Side-chain replacements in a minibinder against a bacterial SCP2 domain

The surface that the binder covered on its target, a bacterial SCP2 domain-containing protein, was a largely helical patch rich in methionine, bordered by a loop and a strand. All structures and binding effects described here were computed rather than measured, and they may be mistaken.

Target sequence: MAFKFLTDEWAAAVTEALKASEGFTSSANMSLQFVVTDAPEGEAKFYMDATGDTPVQAIGEMEDPDVTITSNYETASKIFKGDLNTQMAFMTGKIKVAGNMAKLMTQQVALGHYATATAGVDVEY

Starting sequence of the 73-residue minibinder: GDEELRPLLGWFAAYFRAVVREDRGVDLDALADEVLDNLAENFDDSPESRRFFRRFEAAARAFAKRLKAEVRA

Initially, the binder's first helix laid P7, L8, W11, F12 and Y15 across a patch that included target M88, F90, M91 and M105. Its second helix contributed L39, E41 and N42. Each mutant was made from, and compared with, the best design so far, called the baseline.

After Y15L+N38D, the binder was predicted to bind more loosely. Binder Y15 had rested against target M88, M91 and T92, while N38, in the second helix, grazed target T92 and G93. Leucine removed an aromatic ring and aspartate added a charge, but the mutant could not be placed reliably, so the cause remained uncertain.

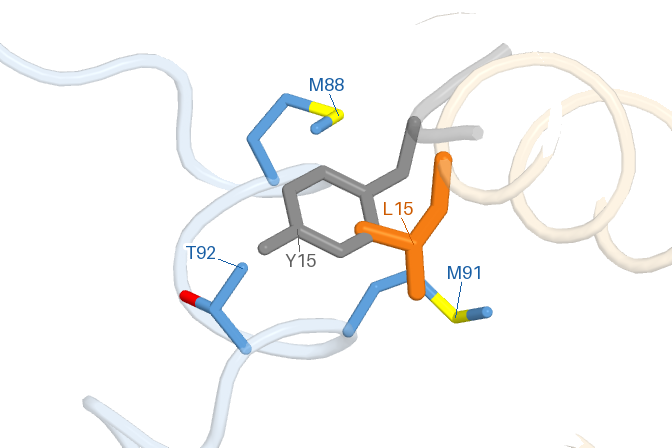
Binder Y15L beside target M88, M91 and T92, with the old side chain gray, the new one orange and target residues blue. These views use one predicted model apiece and draw its polar contacts as dashes; the text counts only contacts that most of the models share.

Here Y15L+E41D lowered predicted binding. Along with the same loss of the ring, this mutant shortened binder E41, which had formed a salt bridge with target K96. No dependable model of the complex emerged, and either replacement could have been responsible.

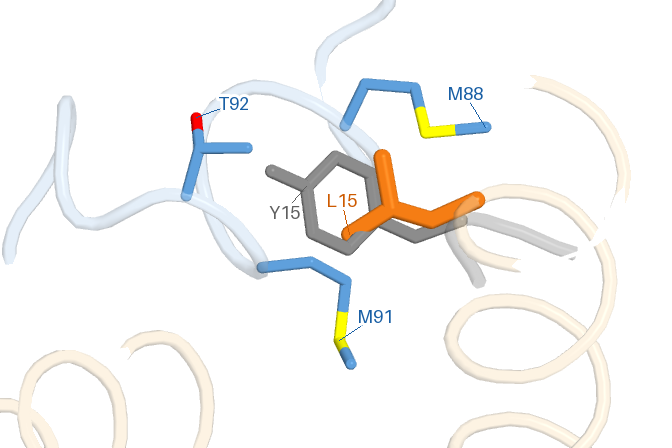
Binder Y15L with target M88, M91 and T92.

With P7I+A14G, predicted binding improved greatly. Binder I7 lay against target M105, as proline had, and binder E4 now reached M105 too. Glycine gave up the faint contact of A14 with target M88. Isoleucine may have suited the methionine better, or removing proline may have adjusted the start of the helix, but neither replacement was tested alone. This mutant became the baseline.

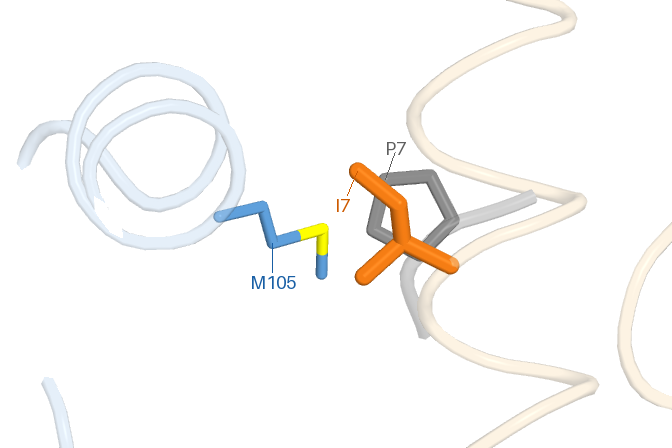
Binder P7I next to target M105.

Compared with that baseline, L8I+F12V ranked far lower for predicted binding. Binder L8 had touched target F90 and M105, whereas I8 kept only M105. The smaller V12 still met target M91, and binder N38 gained contacts at target M91 and T92. Both new side chains branch close to the backbone, which may have left the hydrophobic patch less well covered.

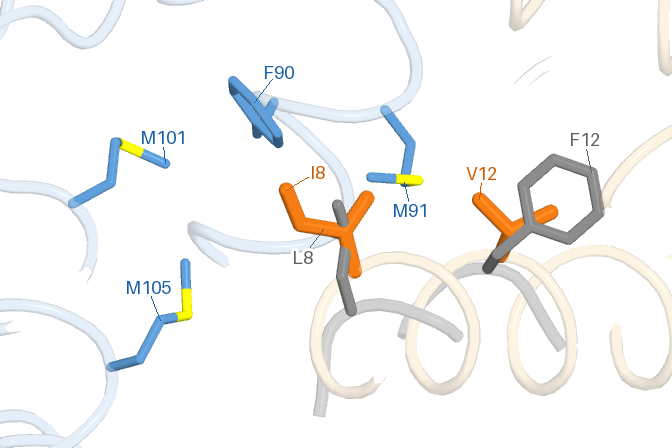
Binder L8I+F12V among target F90, M91, M101 and M105.

The W11H+N42I mutant was expected to hold the target far more loosely. Binder W11 had spanned target Q87, F90, M91 and Q108, while N42 touched target F90 and hydrogen-bonded to the backbone of V97. The mutant had no trustworthy placement, though histidine's smaller ring and isoleucine's lack of a polar group were both plausible causes.

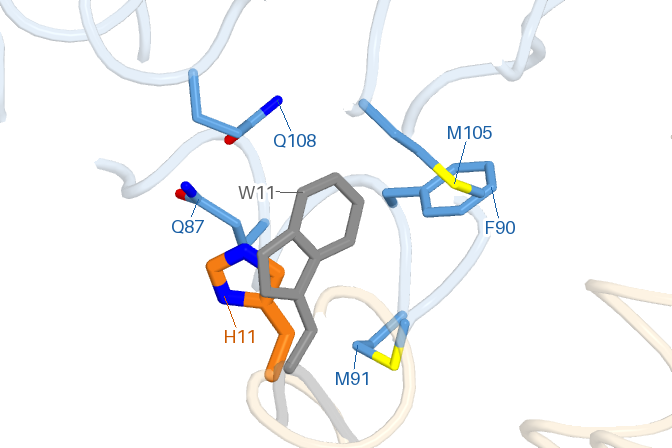
Binder W11H, laid onto the earlier design's pose, with target Q87, F90, M91, M105 and Q108.

The modelled interface of Y15Q+L39R was far worse than that of the baseline. Binder Y15 and L39 had converged on target M91 from different helices, with L39 also meeting F90. The new contacts could not be established, but a polar amide and a positive charge probably suited this oily surface poorly.

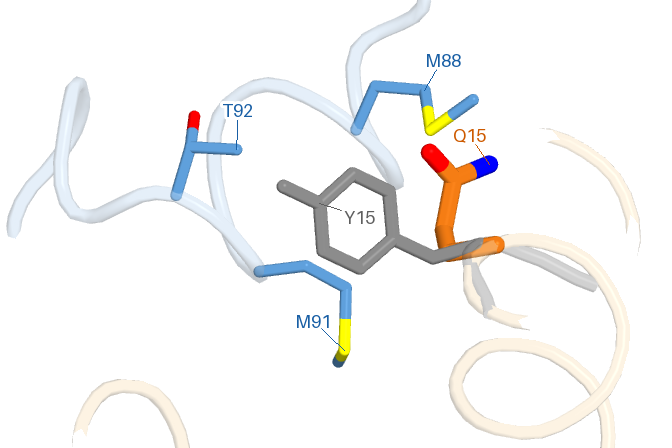
Binder Y15Q, superimposed on the earlier design's pose, near target M88, M91 and T92.

After Y15L+N38Q, the computed binding was much weaker. Binder L15 retained target M88 and T92 but no longer reached M91. In the baseline, binder N38 hydrogen-bonded to the backbone of target T92 and lay against G93, whereas the longer glutamine merely brushed G93. Either loss could have mattered.

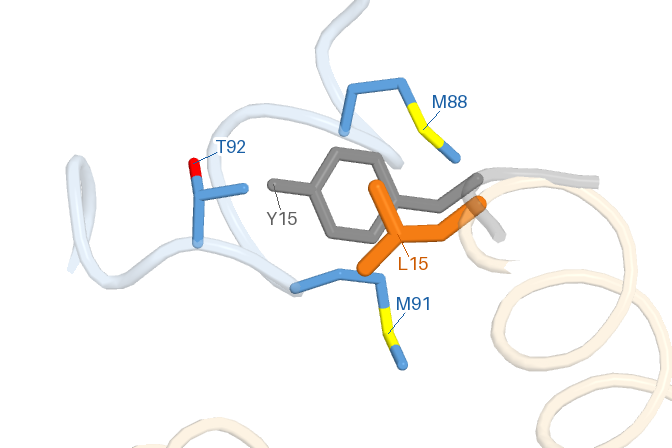
Binder Y15L facing target M88, M91 and T92.

The pair Y15N+N42A sharply lowered predicted binding. Binder N15 hydrogen-bonded to target N85 and Q87 and kept M88 and M91, but lost T92. Binder A42 made no lasting contact, forfeiting the bond to target V97, and binder L8 left target F90. New contacts from binder F16, E34 and N38 apparently did not compensate, a reminder that added hydrogen bonds need not mean a better interface.

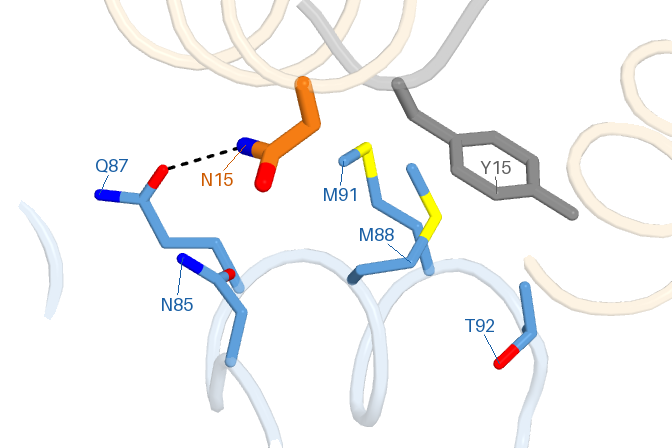
Binder Y15N amid target N85, Q87, M88, M91 and T92.

With E4W, predicted binding suffered. Near the start of the first helix, binder E4 had lain against target A102 and M105. Tryptophan touched only M105, and binder L8 lost its own contact with that methionine. The rigid ring may have fitted less well than a slender, flexible chain.

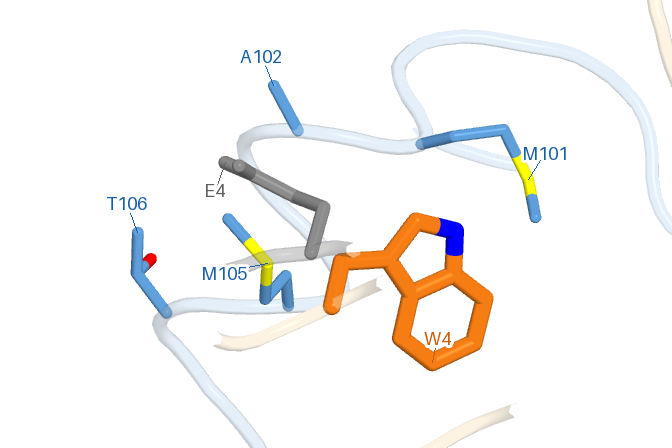
Binder E4W beside target M101, A102, M105 and T106.

Set against the baseline, E4M+N38T ranked about equally for predicted binding. Binder M4 kept target A102 and M105 and added M101, while T38 lost the backbone hydrogen bond to target T92 and only skimmed that region. A gain may have offset a loss, or both may have been unimportant. Neither replacement was retained.

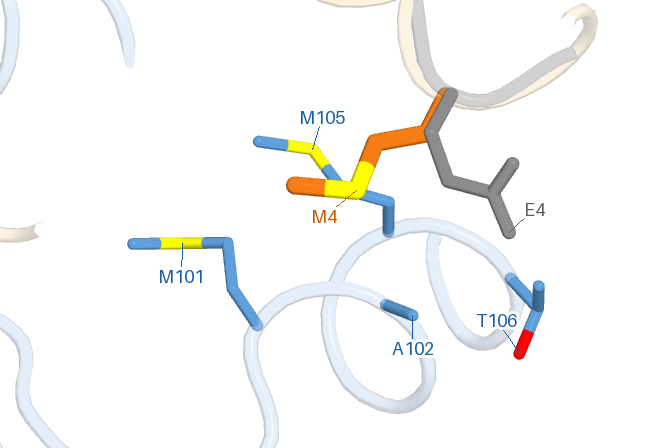
Binder E4M beside target M101, A102, M105 and T106.

The F12I+L39F mutant was predicted to bind much more loosely. Binder F12 and L39 had both pressed on target M91, with L39 also covering F90. The pair in effect moved an aromatic ring from the first helix to the second. No reliable complex showed the consequences, but hydrophobic character alone seemed insufficient.

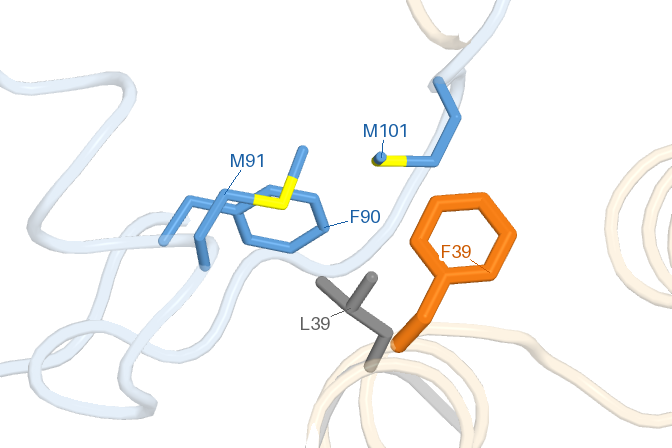
Binder L39F with target F90, M91 and M101.

For V35A, the modelled interface was about as good as the baseline's. Valine and alanine alike, in the binder's second helix, made only glancing contact with target M91. A hydrogen bond appeared between binder W11 and target Q108 without evident benefit, and the baseline stood.

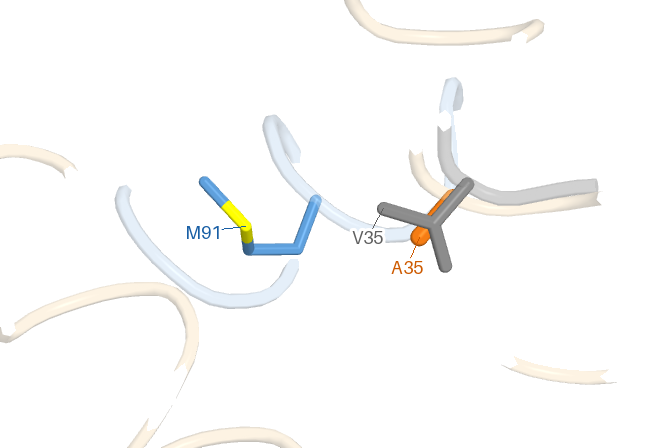
Binder V35A near target M91.

After G14A+L39V, the binder was expected to bind more tightly. The restored A14 had no persistent target contact, and V39 still met target F90 and M91. Elsewhere, binder I7 reached target Q108, binder L8 reached M91, and binder N38 hydrogen-bonded to the M91 backbone. Alanine may have steadied the first helix, or the smaller valine may have let the binder settle closer. Both were carried forward.

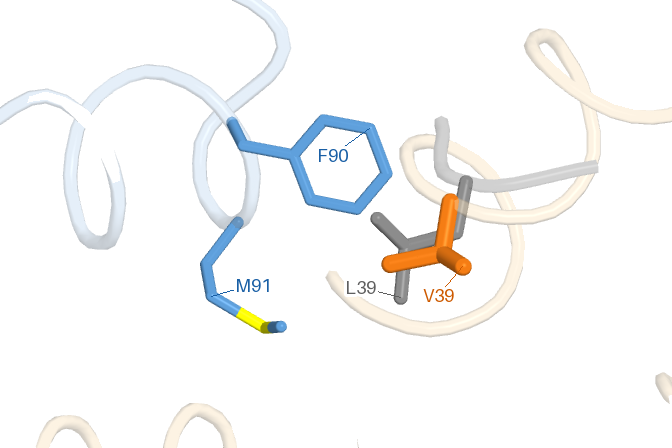
Binder L39V against target F90 and M91.

Here A18R+V19K kept predicted binding roughly steady. Binder R18 leaned on target M88, which alanine had scarcely reached, while position 19 made no stable contact in either form. Binder I7 lost target Q108. This stretch of the first helix appeared to tolerate positive charge, but the pair was not adopted.

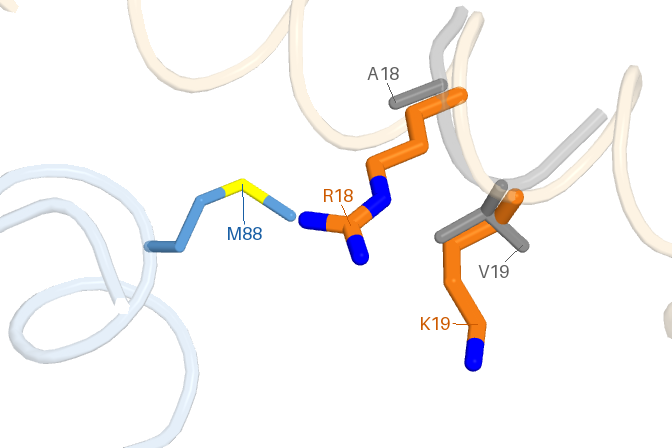
Binder A18R+V19K with target M88.

With L8W, predicted binding suffered badly. Tryptophan kept leucine's contacts with target F90, M91 and M105 and added M101. However, binder I7 lost target Q108 and binder Y15 lost target M91, suggesting that the bulky ring displaced other parts of its own helix.

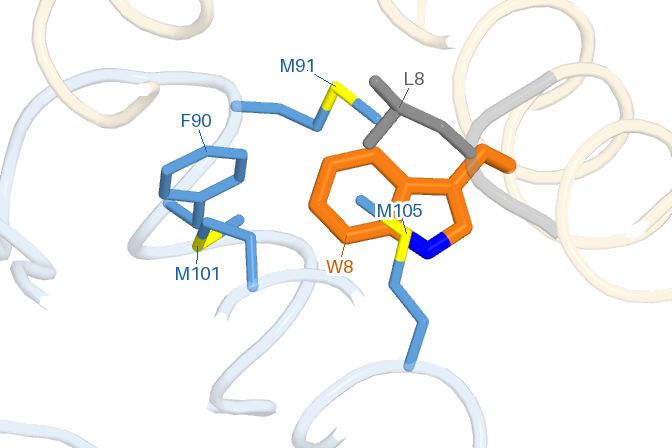
Binder L8W among target F90, M91, M101 and M105.

Relative to the baseline, V35T ranked higher for predicted binding. Binder V35 by now sat against target M91, and threonine did the same. Threonine has nearly the shape of valine, with a hydroxyl in place of a methyl group, and the unchanged contacts did not explain the gain. T35 joined the baseline.

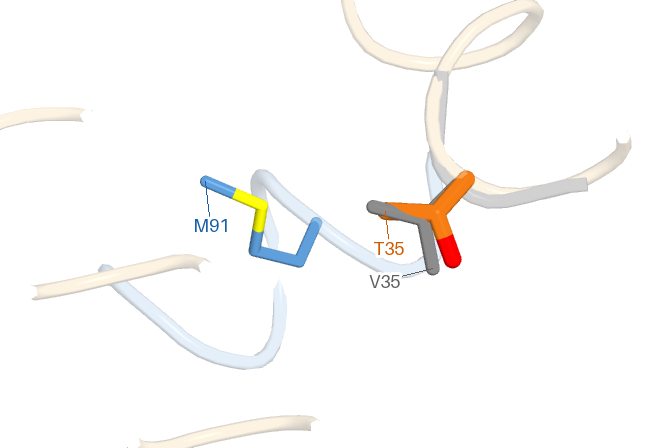
Binder V35T next to target M91.

The E4K+F12I mutant was computed to bind more loosely. Binder K4, opposite in charge to glutamate, kept target M105 but lost A102. Binder I12 still touched target M91, yet binder L8 and V39 both parted from it. Looser packing around M91 may have contributed, although the replacements could not be judged separately.

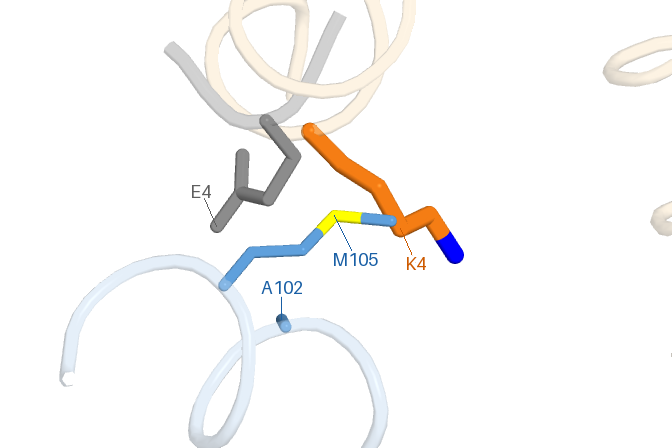
Binder E4K with target A102 and M105.

The predicted interface for N42I was far worse than the baseline's. Isoleucine kept target F90 and added M101, but could not reproduce the hydrogen bond from binder N42 to the backbone of target V97. This single replacement suggested that a polar partner for the target strand was worth more than added hydrophobic contact, consistent with both earlier mutants that removed N42.

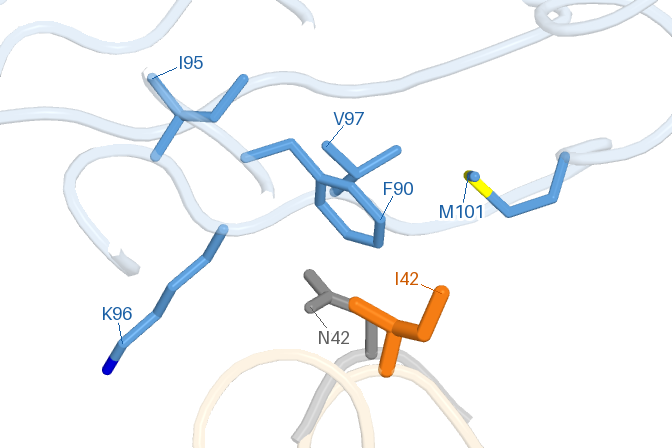
Binder N42I beside target F90, I95, K96, V97 and M101.

After L8F, binding was predicted to weaken. Binder F8 retained target F90 and M105 but exchanged M91 for M101. Taken with the tryptophan and isoleucine mutants, this suggested that the site favored both the size and the branching of leucine. The baseline was kept.

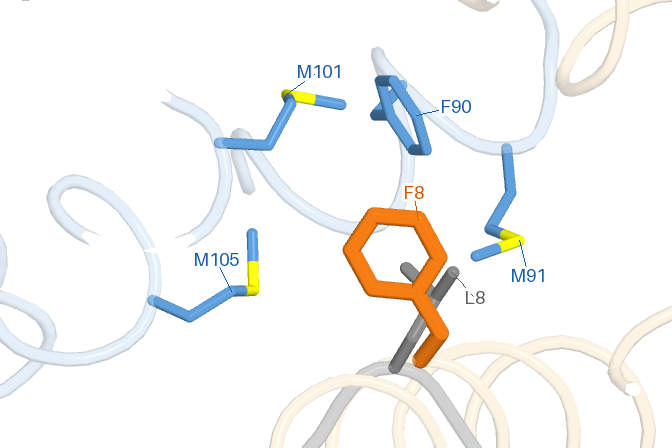
Binder L8F among target F90, M91, M101 and M105.

The best design overall was the V35T mutant, which differed from the start by P7I+V35T+L39V, position 14 having returned to alanine. It ranked far above the starting design for predicted binding, and its interface was modelled with confidence.

Final sequence: GDEELRILLGWFAAYFRAVVREDRGVDLDALADETLDNVAENFDDSPESRRFFRRFEAAARAFAKRLKAEVRA

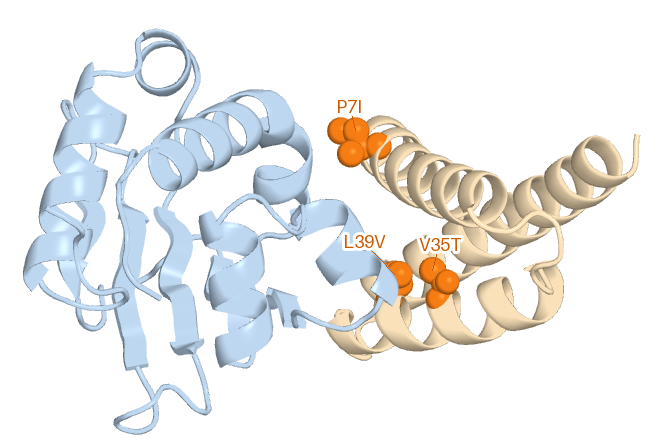
The whole final complex, with the target pale blue, the binder pale orange and side chains that differ from the start as orange spheres.

The predictions favored a binder that enclosed target F90 and M91 with closely fitted, mostly hydrophobic side chains. On the binder's first helix, that meant leucine at 8 and aromatic rings at 11, 12 and 15, although those rings were only ever replaced alongside another residue. Target M105 was served by binder I7 and by a flexible chain at 4 that also reached target A102. On the second helix, the favored set was compact T35 and V39, with N38 and N42 hydrogen-bonding to the target backbone. The evidence for N42 was the stronger, since N38 was once replaced without net cost.

The changes to avoid were aromatic bulk at binder position 8, tryptophan at 4 and loss of the amide at 42. Paired replacements also argued against smaller side chains at 11, 12 and 15, and against arginine or phenylalanine at 39. On this surface, the predictions favored side chains that fitted without disturbing their neighbors over those that merely touched more of the target.